The surface this nanobody covers, on a CYTH domain-containing protein from Treponema, is formed by two helices lying beside a strand and the turn that follows it. Hydrophobic side chains sit there among lysines, glutamates and an arginine. Every structure and binding outcome here is computed, and none comes from an experiment.

Target sequence: MTEIEIKARVKDRAGLEERLNEIATFTMQVFRDDTYYGLTKETRCKLRVRRETLLTGGGEEKKTLLTYKRKEMRTLPDGSSSEVNDEKETAIQDADVLEAFLKDSGFLVTLKKHKDVKDWELCVKKESFPKEAEIGQDLTATFELCNVPPLGDFLEIEILSPVDNPCAIEAIQKKLHELLALVGIGEDQIENRYYSELLRAYGNQFA

Starting nanobody: EVQLVESGGGLVQAGGSLRLSCVASGIDLSKNIMAWYRQPPGNERDWVATIFKTLKVYADSVKGRFTVSRDNAKNTLYLQMNSLEPEDTATYYCWDFYYDIWGQGTLVTVSS

Here is the predicted structure of the unmutated complex.
Amino acid sequence: MTEIEIKARVKDRAGLEERLNEIATFTMQVFRDDTYYGLTKETRCKLRVRRETLLTGGGEEKKTLLTYKRKEMRTLPDGSSSEVNDEKETAIQDADVLEAFLKDSGFLVTLKKHKDVKDWELCVKKESFPKEAEIGQDLTATFELCNVPPLGDFLEIEILSPVDNPCAIEAIQKKLHELLALVGIGEDQIENRYYSELLRAYGNQFA
Amino acid sequence: EVQLVESGGGLVQAGGSLRLSCVASGIDLSKNIMAWYRQPPGNERDWVATIFKTLKVYADSVKGRFTVSRDNAKNTLYLQMNSLEPEDTATYYCWDFYYDIWGQGTLVTVSS
């Protein structure tokens, strides 16, 4: 499955939430507290401890995930090189023990990020894609309404594709832009920078 | 077969009004996400308005001037355009999100 996504800044969160409740189906609310670790100077490893709190109808459900991102360079069939990012993720029971070990071993916190997330889903019919895309099944668009202190509110829209040919990617990218428009988000609100870049520009402190 | 047929375009003076119609066959408009788009001469198509159930959303450029509505008994989508400006000159299309079906369009020309 290939993840294709778009992100936009949100000016009127309450109005957007009302529109999403009408056009799509609410699925969950989750809080994410991320702590990123790295060694000084010489690390190429990106390590993240994520503490999630999923809100359920009768309470909350907590889990902790260890994520590490590995950058690989691959030789393509035509002899050129391509950068590939490989993410490995596992659930862990006791992040306090792991974090104590990391700090004692000389790892430093490189970024902290908090994200309040609400999700909605909308069916995207296979008939809405060109035949050349070879999308043979209905897809799901996931709307994520996020608050990322101190940056504010964002809407992320994601579609997971079973195919990755260029026509499918282009068709899904067009669909993502249509979905932004349908809920009243302008093209001038699109944000192409990662949250990490935005947080660094805002002067994020490790606190 | 799903078909969308727009009508109601024409020449109108600035400050005037027009009502566009989109008659659908082969789909039930009351259950679909529908939109109006417009394509100004020599430009890309721009989103104008969305309608789904009671939800109506408008592009900033047309808010307060345009109103989208539908008549479920006639399976017809409407766009009421008031206080028209030369910048509203375009071919107007109705569009169905679920099937990605476009009408043939109806030309609106707003003279100064």

Numbering is sequential along each chain, not by an antibody scheme. Mutations are always in the binder, each round building on the best design so far, the incumbent.

At the start, binder I33, T50 and F52 rest on target I23, L122, L182 and E22 between them. The binder's CDR3 loop reaches target K125, E127, S128 and the helix running from K175 to L182.

What happens in round 1, with T to V at position 50 and V to G at position 57?

Prediction: Binding weakens sharply, and no reliable pose emerges. In CDR2, binder T50 packs on target L182 and hydrogen-bonds to its backbone, while binder V57 leans on target R19. Valine lacks the hydroxyl and glycine has no side chain, so either loss could matter.

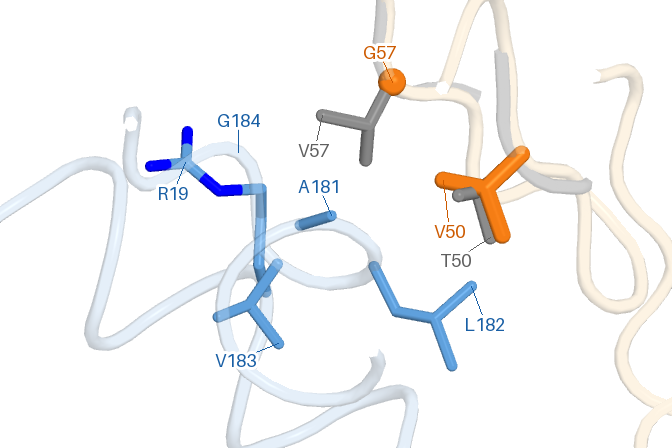
T to V at position 50 and V to G at position 57, overlaid on the earlier pose near target R19 and L182, with old side chains gray, new ones orange and target residues blue. The close-ups each come from a single predicted structure, whose polar contacts are dashed; the text goes by what most predictions agree on, which may be fewer bonds.

What does Y to H at position 98 do in round 2?

Prediction: Binding strengthens, giving a new incumbent. The CDR3 tyrosine lies against target K125, whereas histidine makes a backbone-to-backbone hydrogen bond with target S128. The smaller ring may let the loop settle differently.

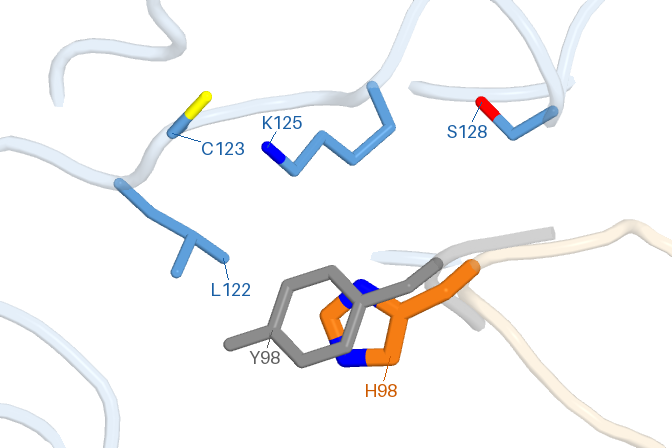
Y to H at position 98, with target L122, C123, K125 and S128.

How does round 3 fare, with S to E at position 30 and H to D at position 98?

Prediction: The pair strengthens binding and is carried forward. Position 30, in CDR1, has no steady target contact before or after. Binder D98 trades the bond to target S128 for packing on K125. An acid may suit that lysine's neighbourhood, but no salt bridge appears, and neither mutation can take sole credit.

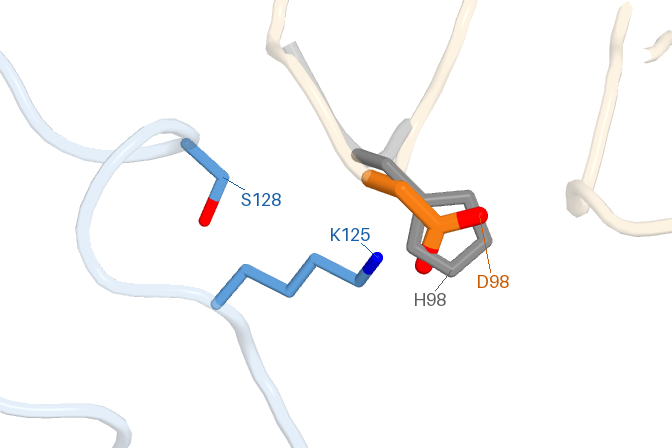
H to D at position 98, with target K125 and S128.

What follows in round 4 from L to I at position 55, F to L at position 97 and D to Y at position 100?

Prediction: Binding is much weaker. Binder F97 sits against target L122, V124, K175, L179 and L182, while leucine only grazes the site. Binder I55 loses target I23. Binder Y100 gains a backbone bond to target E127 and packing on F129 and P130, apparently too little to offset the lost hydrophobic contact.

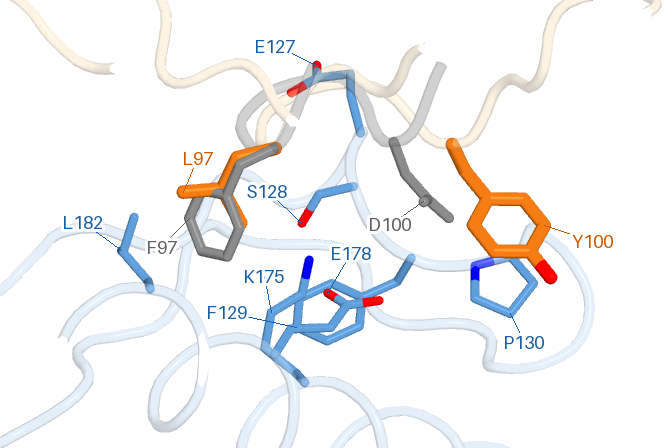
F to L at position 97 and D to Y at position 100, with target E127 to P130, K175, E178 and L182.

Round 5 brings V to I at position 57 and D to E at position 98. What results?

Prediction: These mutations weaken binding. Binder I57 adds target V183 to R19, and binder E98 still meets target K125. However, binder T54 loses its hydrogen bond to target E22, and binder F97 leaves target V124 and K175. The longer side chains may shift their neighbours.

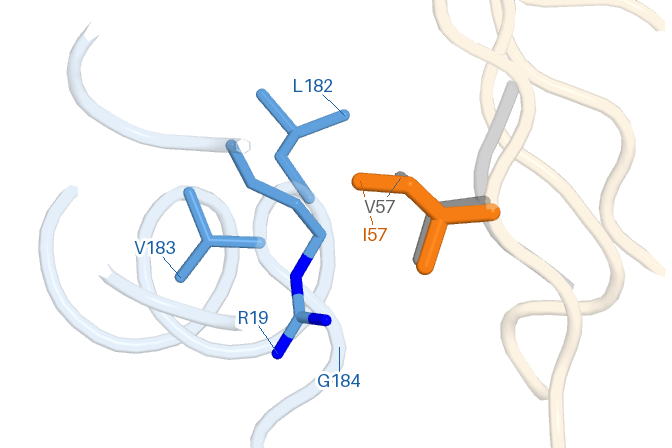
V to I at position 57, with target R19, L182, V183 and G184.

What comes of F to D at position 97 in round 6?

Prediction: Binding falls steeply, with no dependable pose. A small, charged group replaces the ring that lies among the target's leucines and valine. Burying a carboxylate there, near target E178, is probably costly.

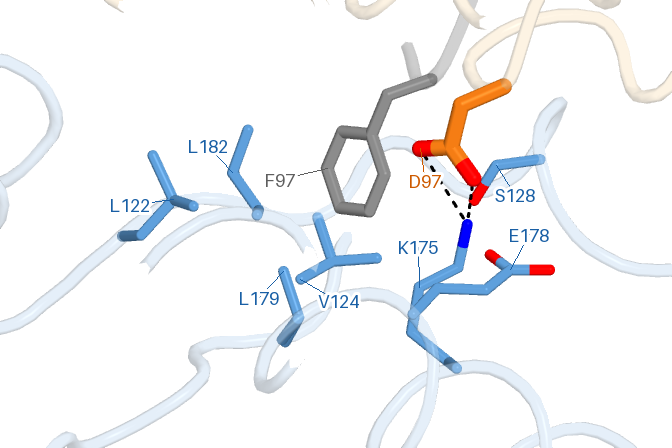
F to D at position 97, with target L122, V124, K175, E178, L179 and L182.

Where does round 7 lead, with T to E at position 54, D to N at position 98 and Y to F at position 99?

Prediction: It leads to weaker binding. Binder T54 hydrogen-bonds to target E22, but glutamate hardly reaches it and may be repelled. Binder N98 loosens the contact with target K125. Position 99 only skims target K125, E127 and S128 with either ring.

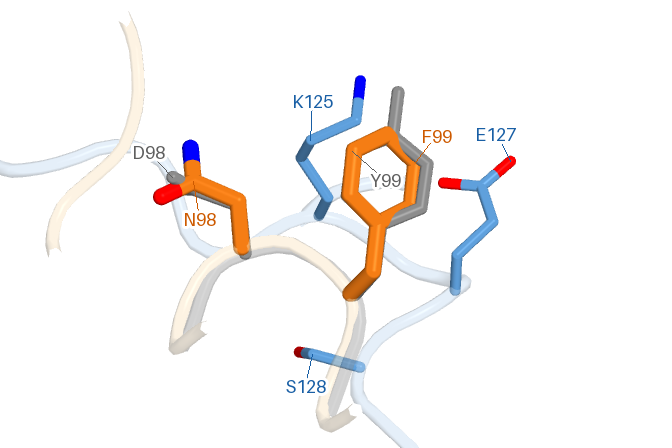
Y to F at position 99 and D to N at position 98, with target K125, E127 and S128.

In round 8, what about T to S at position 54, K to L at position 56 and D to Y at position 98?

Prediction: Binding weakens greatly. Binder S54 keeps a hydroxyl yet loses the bond to target E22, and position 56 has no steady contact either way. Binder Y98 merely brushes target K125 and its neighbours. Binder Y99 picks up that lysine, while binder F97 loses target V124. The return to tyrosine probably contributes, given round 2.

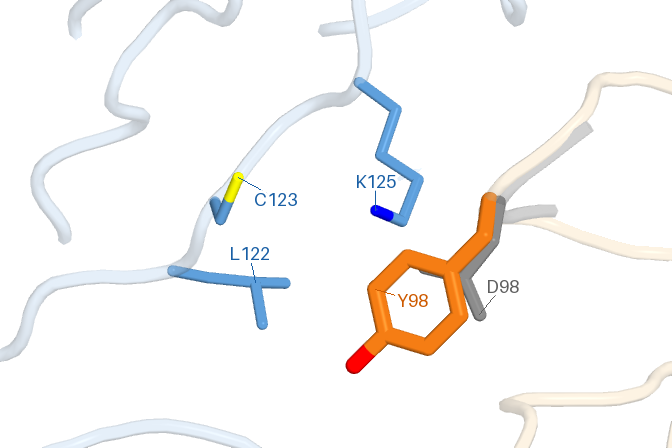
D to Y at position 98, with target L122, C123 and K125.

What is the effect of F to V at position 97 in round 9?

Prediction: The mutation severely weakens binding, leaving the pose uncertain. Valine is hydrophobic, but likely too short to span target L122, V124 and L179 as phenylalanine does. Size and shape seem to matter along with hydrophobicity.

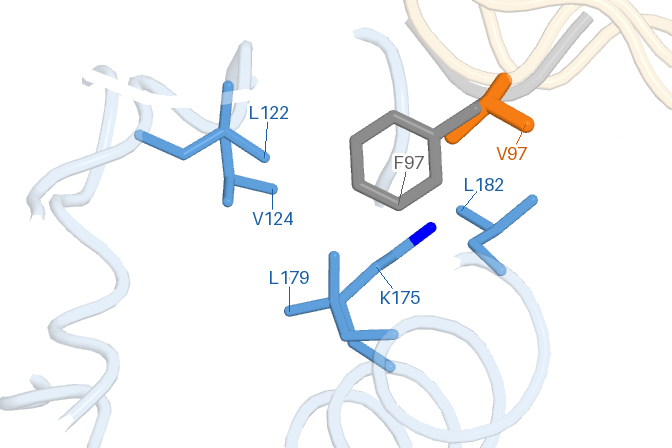
F to V at position 97, overlaid on the earlier pose with target L122, V124, K175, L179 and L182.

How does round 10 turn out, with V to F at position 57, W to N at position 95 and D to Q at position 100?

Prediction: Binding is far weaker, and no convincing pose is found. Asparagine removes the CDR3 ring that covers target E178 and L182, while phenylalanine may crowd target R19. Glutamine removes a charge beside target S128. Their separate effects are unknown.

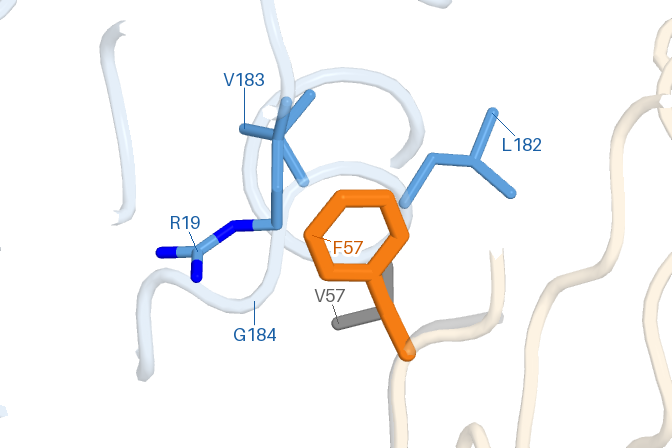
V to F at position 57, overlaid on the earlier pose with target R19, L182, V183 and G184.

Round 11 combines T to R at position 54, V to T at position 57 and W to Y at position 95. What happens?

Prediction: Together they strengthen binding and become the incumbent. Binder R54 forms a salt bridge and a backbone hydrogen bond with target E22. Binder T57 leaves target R19 and hydrogen-bonds to the backbone of A181 and L182, at a helix end where carbonyls typically lack partners. Binder Y95 keeps tryptophan's packing on target E178 and adds hydrogen bonds to K174, K175 and E178.

Binder F52 and L55 also gain target L182, while binder I33 and W47 shed some packing. All three mutations plausibly help, though their shares cannot be separated here.

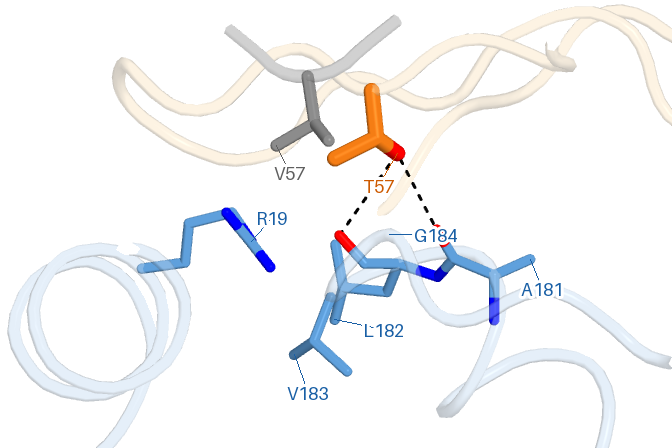
V to T at position 57, with target R19 and A181 to G184.

What does round 12 yield, with T to L at position 57?

Prediction: Binding drops markedly. Leucine packs on target R19 and V183 but cannot make threonine's hydrogen bonds. Binder F52 and L55 lose target L182, although binder I33 and W47 recover their earlier contacts. This lone mutation suggests that a small hydroxyl-bearing side chain helps seat CDR2.

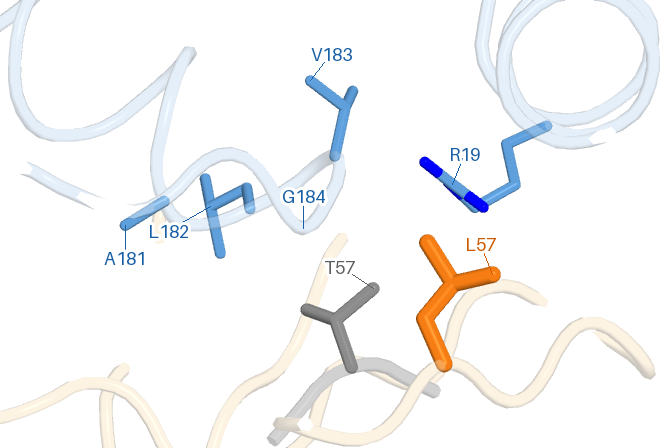
T to L at position 57, with target R19 and A181 to G184.

And in round 13, what of Y to T at position 95 and D to Y at position 100?

Prediction: Much weaker binding results. Binder T95 loses all steady contact, presumably being too short to reach the helix. Binder Y100 again meets target E127 to P130, giving up the incumbent's salt bridges to target K174 and K175. Farther away, binder R54 loses its bonds to target E22.

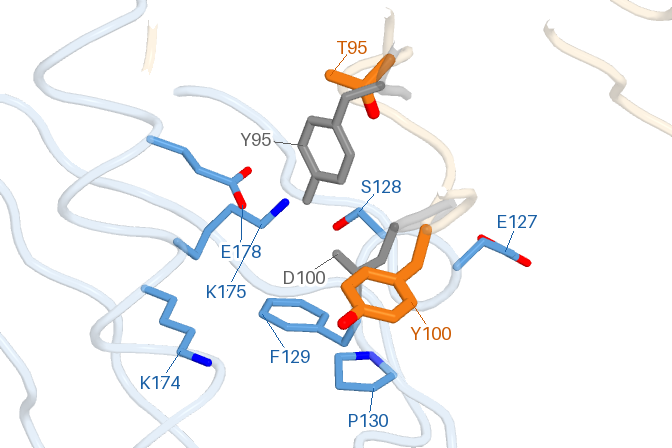
D to Y at position 100 and Y to T at position 95, with target E127 to P130, K174, K175 and E178.

What do K to R at position 53 and Y to K at position 95 do in round 14?

Prediction: They weaken binding. Position 53 scarcely meets target E22 and I23 with either residue. Binder K95 forms a salt bridge with target E178, but tyrosine's bonds to K174 and K175 disappear, and binder F97 loses target V124, K175 and L179. The ring at position 95 may help support its neighbour.

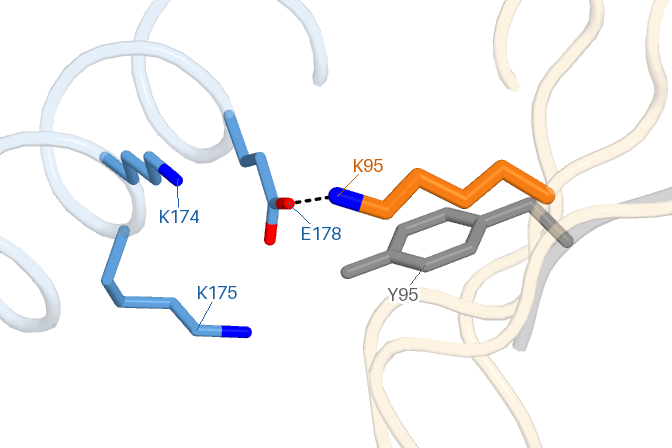
Y to K at position 95, with target K174, K175 and E178.

How does D to N at position 100 play out in round 15?

Prediction: Binding is essentially unchanged, and the incumbent stays. Asparagine still packs on target S128. It gives up the salt bridges to target K174 and K175, but also removes a like charge near E178, so the effects may cancel.

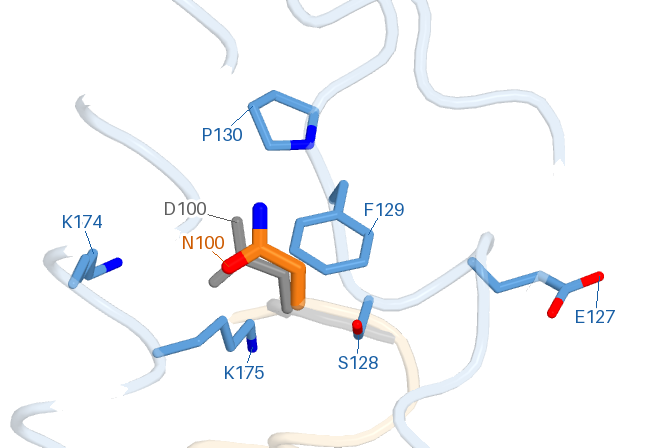
D to N at position 100, with target E127 to P130, K174 and K175.

The best design overall comes from round 11 and is predicted to bind far more strongly than the start, with a confidently modelled interface. Its changed residues are E30, R54, T57, Y95 and D98.

Final nanobody: EVQLVESGGGLVQAGGSLRLSCVASGIDLEKNIMAWYRQPPGNERDWVATIFKRLKTYADSVKGRFTVSRDNAKNTLYLQMNSLEPEDTATYYCYDFDYDIWGQGTLVTVSS

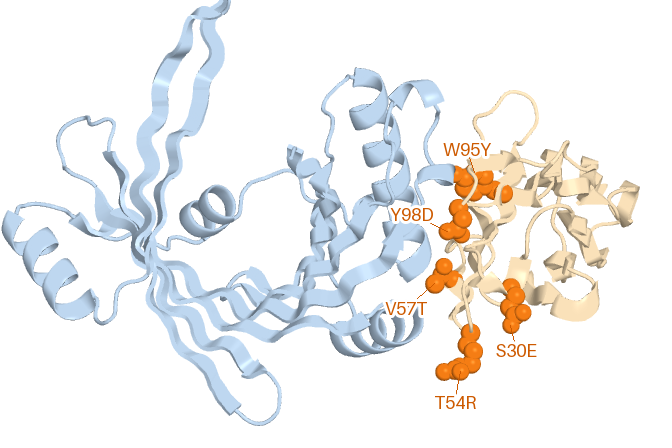
The final complex, with the target pale blue, the binder pale orange and side chains that differ from the start as orange spheres.

For this target, the predictions favor a hydrophobic centre with well-placed polar partners around it. Binder I33, T50, F52 and L55 gather around target L182, and binder F97 lays a large aromatic ring against target V124 and L179. They favor threonine at binder position 57 for the helix-end backbone and, with less direct evidence, arginine at 54 for target E22 and tyrosine at 95 for target K174, K175 and E178. Binder position 98 does best with aspartate among the designs tried, while 100 accepts aspartate or asparagine. They argue against small or charged residues at 97, bulky hydrophobic ones at 57, short ones at 95 and tyrosine at 98.